Side-chain swaps in a minibinder against a RelE/ParE family toxin

The binder covers a mostly helical surface, bordered by strand and loop residues, on a type II toxin-antitoxin system RelE/ParE family toxin from Paratractidigestivibacter sp. Every structure here, and every gain, loss or tie, is calculated rather than measured.

Target: MACKVFESLEARRDLWGTLEYLESVDETGKVVRDLAAGYKAFKQNVEKFPEMYPYSTEPRLCACGCRRARAGKYIVLYKYESGEVKVAHLFHQAQDYAKLV

Starting binder: PSKKELREMLKEKIKENQKLAEEYQKQIDEAYKELKKAGGKEKKELEAYIQRVREKNAKAGDNILNDLEALADLLQQ

In silico complex, binder last:
């Protein structure tokens, strides 16, 4: 049975804002495509296997039960709680995690 | 339709779904406020309502993602 995936307001601002920005500046469409397709794949994966991705290595995030997955060159932070996947944040792999907490 | 016209159509669909998702989020937020006060049968009914709206909100997000992917495909042509 597949889990439901829900996104926080912050996660949606991160995701849609990033995709819209990249669409406006990405002349090839590759970065937009990689993020969009990668995020769809992430959702499909965690719908079936919500615990397939490891906990974050950041101690505070790990203690909160945050897991990290990848979508293109972006990191997706999520939790699996009460039978639901809850997407909390999305950020570029080069960004400093600490700013998100 | 031209490539440019297709891009504009997709952008409009994305805007429409973003507005819909915002409306669903407002409904969810208000319903959670009411849930704090609810008990018994009312609590169960409100929880079911919240879940249905959360699923509609998620579908709006899926539609946005699909349309953004389609926009990216047009750029690669």
């Amino acid at each position: 049975m597949a889990c439901k995936v829900f996104e926080s307001l912050e996660a949606r601002r991160d995701l849609w804002g990033t995709l819209e920005y990249l669409e406006s500046v990405d002349e090839t469409g590759k970065v937009v495509r990689d993020l969009a397709a990668g995020y769809k794949a992430f959702k499909q994966n965690v719908e079936k296997f919500p615990e397939m991705y490891p906990y974050s290595t950041e101690p505070r995030l790990c203690a909160c039960g945050c897991r990290r997955a990848r979508a293109g060159k972006y990191i997706v932070l999520y939790k699996y709680e009460s039978g639901e996947v809850k997407v909390a944040h999305l950020f570029h792999q080069a960004q400093d995690y600490a700013k998100l907490v | 339709p031209s490539k440019k016209e297709l891009r504009e159509m997709l952008k409009e669909k994305i805007k429409e779904n973003q507005k819909l998702a915002e409306e669903y989020q407002k409904q969810i937020d208000e319903a959670y406020k009411e849930l704090k006060k609810a008990g018994g049968k009312e609590k169960k009914e409100l929880e079911a309502y919240i879940q249905r709206v959360r699923e509609k909100n998620a579908k709006a997000g899926d539609n946005i993602l699909n349309d953004l992917e389609a926009l990216a495909d047009l750029l690669q042509q």

The 77-residue binder engages the toxin through two helices. Each step modifies the running best, initially this starting design, and is compared with it. Residues belong to the binder unless labelled as the target's.

Step 1 is G61A+A72G. G61 grazes target R12 and W16, while A72 rests against target V32 and R33. Predicted affinity decreases. A61 makes only glancing contact and G72 loses the packing, so removing that methyl group may be costly here.

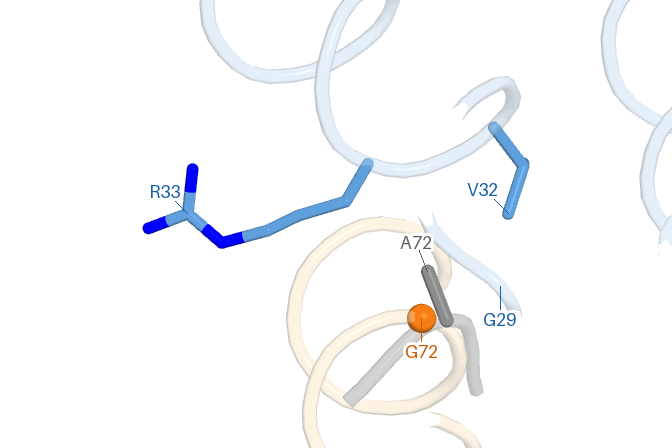
A72G near target G29, V32 and R33, with the old side chain gray, the new one orange and target residues blue. The close-ups each come from a single predicted structure, whose polar contacts are dashed; the text follows the consensus of the predictions, so the two can differ.

Step 2, N57S+A72G, pairs the same glycine with a swap at N57, which hydrogen-bonds to target R12. The design comes out behind in the prediction. S57 makes neither of the old hydrogen bonds and G72 only brushes the surface; either loss could be responsible.

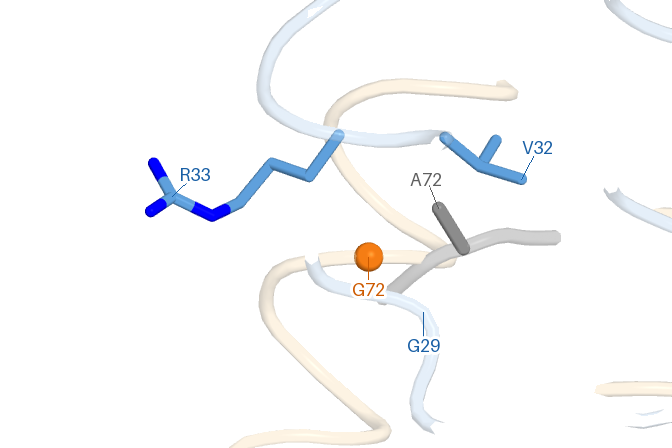
A72G beside target G29, V32 and R33.

Step 3 is R54F+N57E+L65M. R54 lies against target F6 and pairs with target E84, N57 bonds to target R12, and L65 contacts target A36, Y39 and K40. The predicted effect is negative. The pose shifts: E57 forms a salt bridge with target R12 and M65 meets target E7, L15 and Y39, but F54 disengages. Losing the arginine's charge pair may contribute.

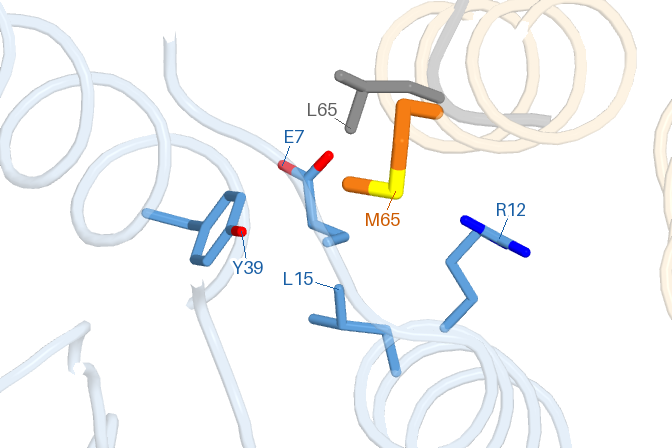
L65M with target E7, R12, L15 and Y39, the old binder overlaid on the new pose.

Step 4, A31G+N57S, alters A31, which has no stable target contact, and again the partner of target R12. Predicted affinity increases, making this the running best. G31 stays off the interface and S57 keeps both kinds of hydrogen bond. A small hydroxyl apparently suffices, though the contacts do not explain the gain.

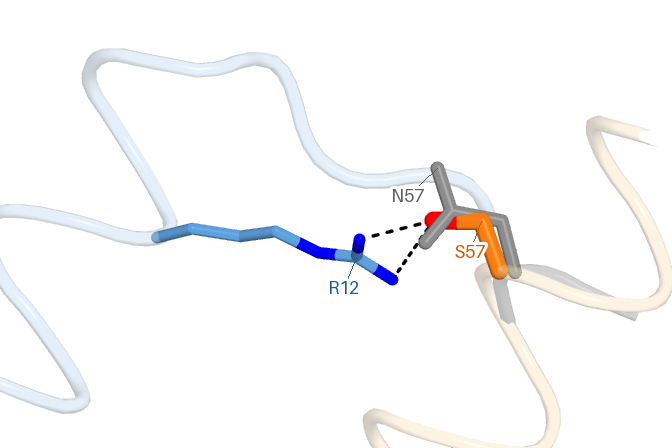
N57S beside target R12.

Step 5 is I14A+K56A. I14 skims target E20, and K56 has no lasting partner. The pair is predicted to be advantageous and is carried forward. A14 settles against target E20, L10 against target E23 and N17 against target W16. A smaller residue at 14 may let the first helix reseat, although K56A could also contribute.

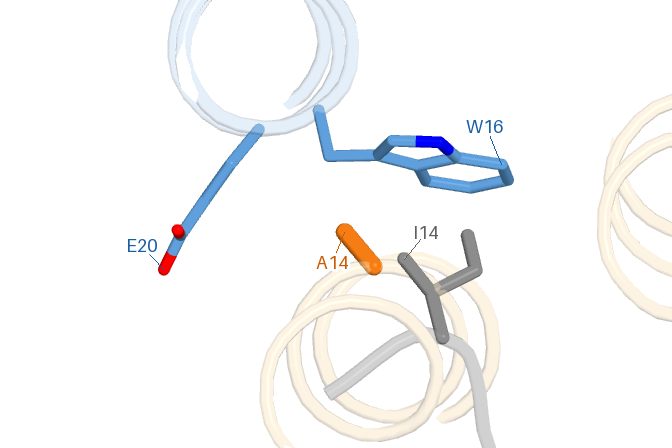
I14A with target W16 and E20, the old binder overlaid on the new pose.

Step 6, N17W+R54W, replaces N17, against target W16, and R54, against target F6 and E84. Predicted affinity decreases sharply. W17 contacts target L15, W16 and L19, and W54 target F6 and E7, but the salt bridges from 54 to target E84 and from R7 to target E23 disappear. The added aromatic surface seems a poor exchange for them.

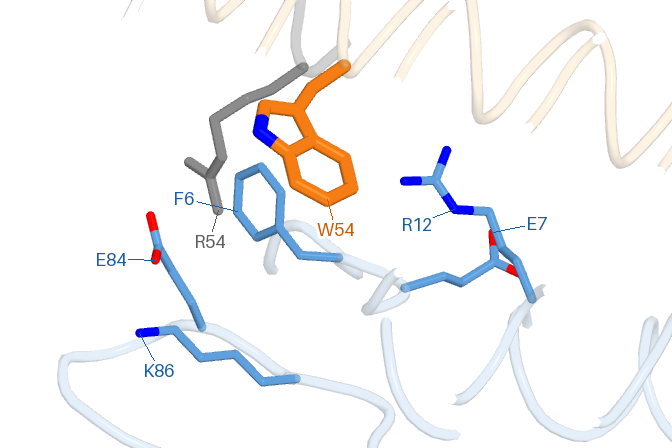
R54W among target F6, E7, R12, E84 and K86.

Step 7 is G61A+I64K+A72G. G61 lies lightly by target R12 and W16, I64 against target W16, and A72 against target R33. This combination comes out ahead in the prediction and becomes the running best. K64 keeps the tryptophan contact and adds a salt bridge to target E20, as suits a hydrocarbon stem with a charged tip. That plausibly helps, since the other two swaps lost in step 1, but the background has also changed.

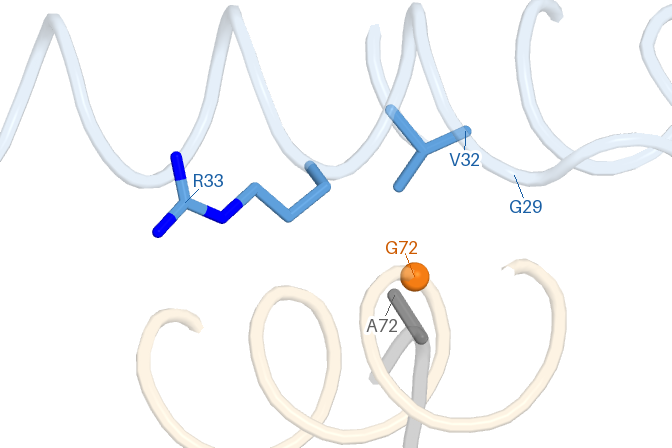
A72G alongside target G29, V32 and R33.

Step 8, A14I+Y32R, changes two residues that now lack steady contact with the toxin. The predicted effect is strongly negative. Neither new side chain engages, and S57 loses its backbone hydrogen bond with target R12. The contacts hardly explain so large a drop.

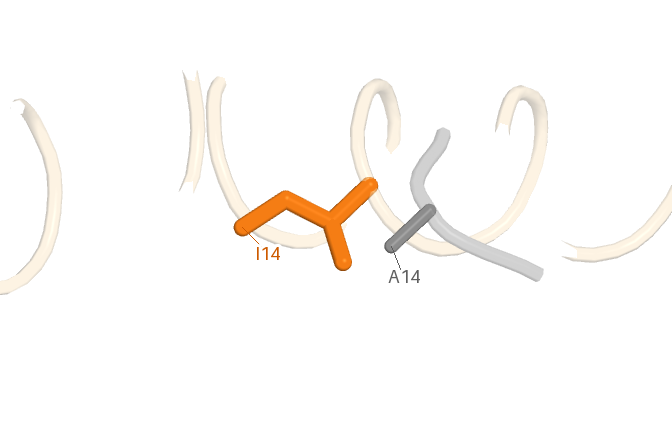
A14I, with no target residue near enough to draw.

Step 9 is A14I+Q27M, where Q27 is also clear of the target. The design falls far behind in the prediction. I14 reaches target W16, but A21 leaves that ring and K64 loses target E20, suggesting that the larger residue unsettles nearby contacts.

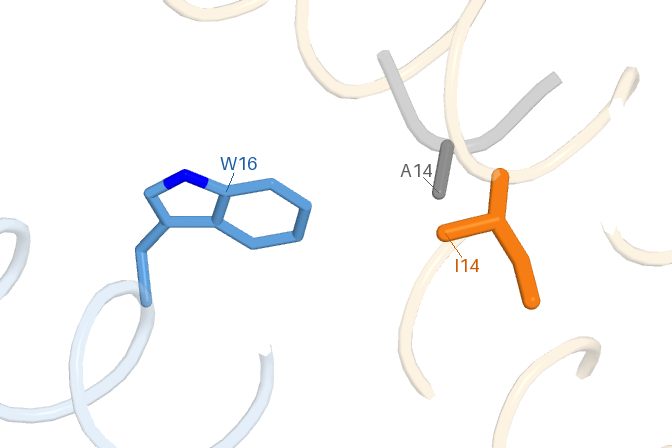
A14I beside target W16.

Step 10 is R7G+A58S+L75F. R7 pairs with target E23, while A58 touches target F6 and L75 target G29. Predicted affinity decreases. S58 keeps its contact, but G7 has none and F75 merely grazes target T28. The lost charge pair and a poorly seated ring are both possible causes.

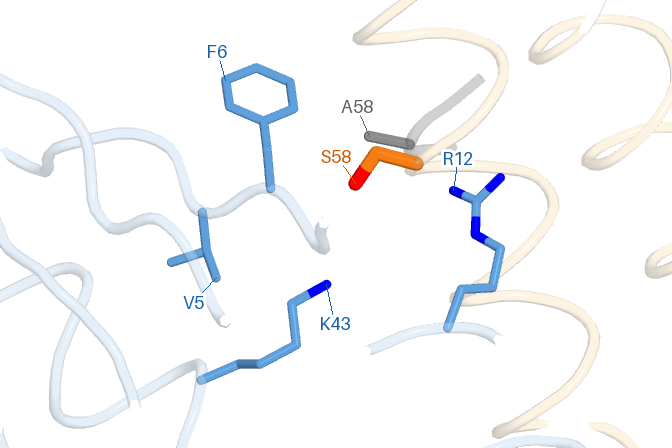
A58S near target V5, F6, R12 and K43.

Step 11, Q27M+Y32R, combines two swaps at positions away from the interface. They are predicted to be tolerated, with essentially no change, and the running best stands. Neither new residue reaches the toxin, which probably explains the tie.

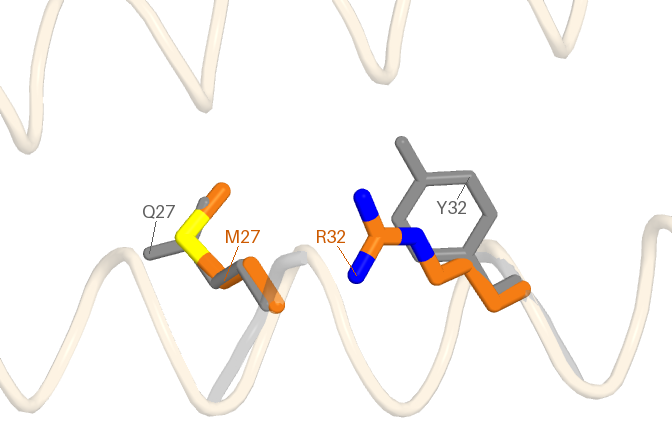
Q27M and Y32R, with no target residue within drawing range.

Step 12 is L71I+G72L. L71 lies against target E23, and G72 skims target T28, G29 and R33. The predicted effect is negative. L72 meets target V32 and R33, but I71 loses contact, the pose moves and K64 parts from target E20. Leucine may be too bulky at 72 for the previous pose.

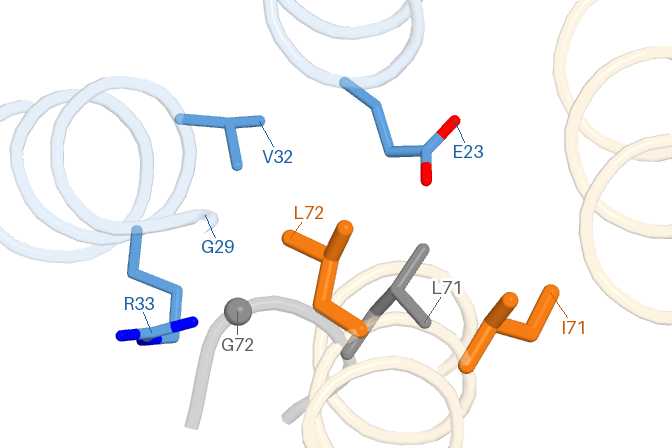
G72L and L71I with target E23, G29, V32 and R33.

Step 13 is Q51S+S57N. Q51 brushes target K4, F6 and E84, while S57 hydrogen-bonds to target R12. The design comes out behind in the prediction. S51 brushes only target K4, and N57 keeps a hydrogen bond but loses the backbone one. This fits a preference for serine at 57 without isolating it.

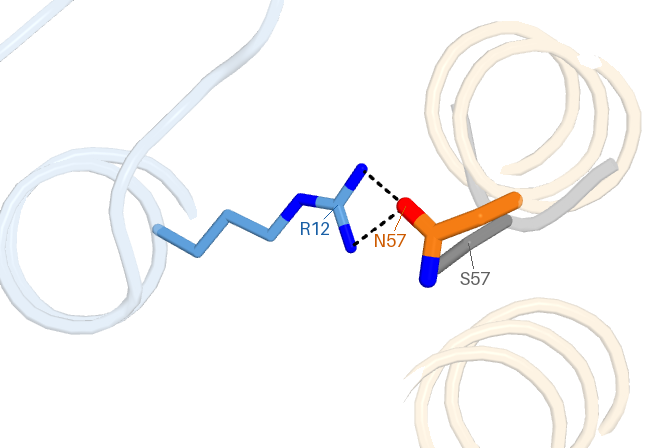
S57N next to target R12.

Step 14, A14I+Q27M+Y32R, replaces three residues without firm target contacts. It is predicted to be severely damaging. None of the new residues engages, and A21 leaves target W16. The only difference from step 11 is A14I, which implicates isoleucine in this background.

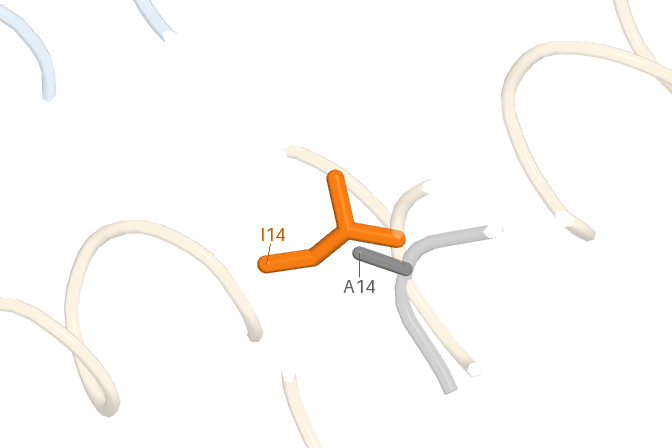
A14I, with no target residue close enough to show.

Step 15 is A14I+L20E+Y32R, and L20 likewise has no steady partner on the toxin. Predicted affinity increases, and this becomes the running best. I14 now nestles among target W16, L19, E20 and E23, while R7 and L10 gain contacts with target E23. Only L20E separates this design from step 8. The binder's new E20 makes no stable contact, so it presumably acts indirectly, perhaps by changing how the first helix sits.

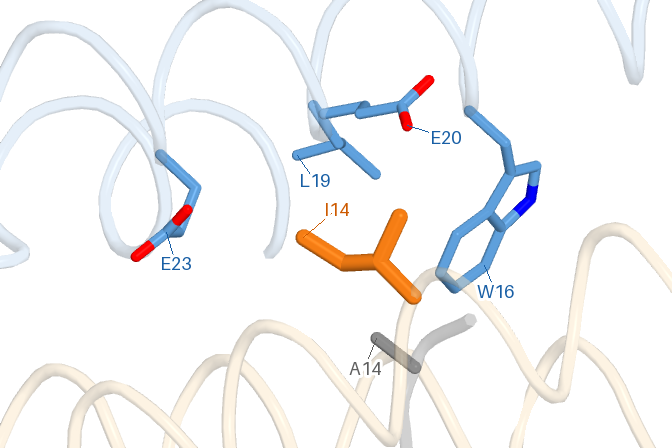
A14I among target W16, L19, E20 and E23, the old binder overlaid on the new pose.

Step 16 is N17D+A61Q. N17 touches and hydrogen-bonds to target W16, and A61 grazes target R12 and W16. Predicted affinity decreases steeply. No reliable pose emerges, so new contacts cannot be assigned. Charge beside the tryptophan or crowding at 61 might be responsible.

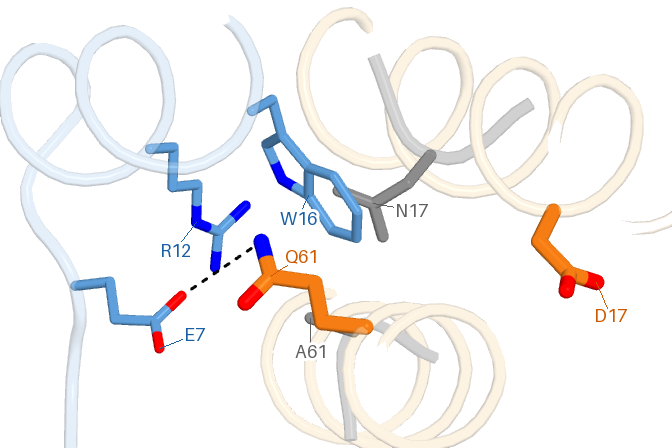
A61Q and N17D near target E7, R12 and W16.

The best design overall comes from step 15 and is predicted to bind far better than the start, with a confidently modelled interface. It carries L20E+A31G+Y32R+K56A+N57S+G61A+I64K+A72G, with isoleucine restored at 14.

Final binder: PSKKELREMLKEKIKENQKEAEEYQKQIDEGRKELKKAGGKEKKELEAYIQRVREASAKAADNKLNDLEALGDLLQQ

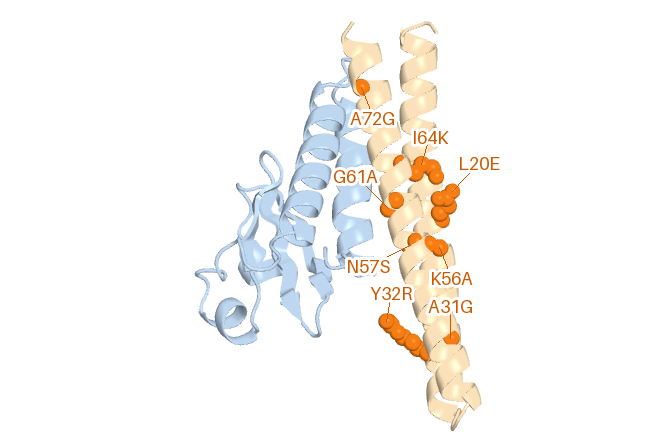
The final complex, target pale blue and binder pale orange, with side chains that differ from the start as orange spheres.

The predictions favor a binder that surrounds target W16 and its nonpolar neighbours with aliphatic surface from I14, L65, L68 and the stem of K64, whose salt bridge is absent from the final model. Isoleucine at 14 depends on context, coming out ahead of alanine only alongside L20E. Neutral polar groups suit 17 and 57, where asparagine bonds to target W16 and serine to target R12. Around this core, the favored design matches charges: R7 with target E23, R54 with target E84, E22 with target R13, D62 with target K43, E69 with target R33 and K40, and D73 with target R33.

The predictions lean against aromatics at 54, removal of R7, tryptophan or aspartate at 17, and larger residues at 61, 72 or 75. Each of these was tried only alongside other swaps, so the individual cautions remain tentative.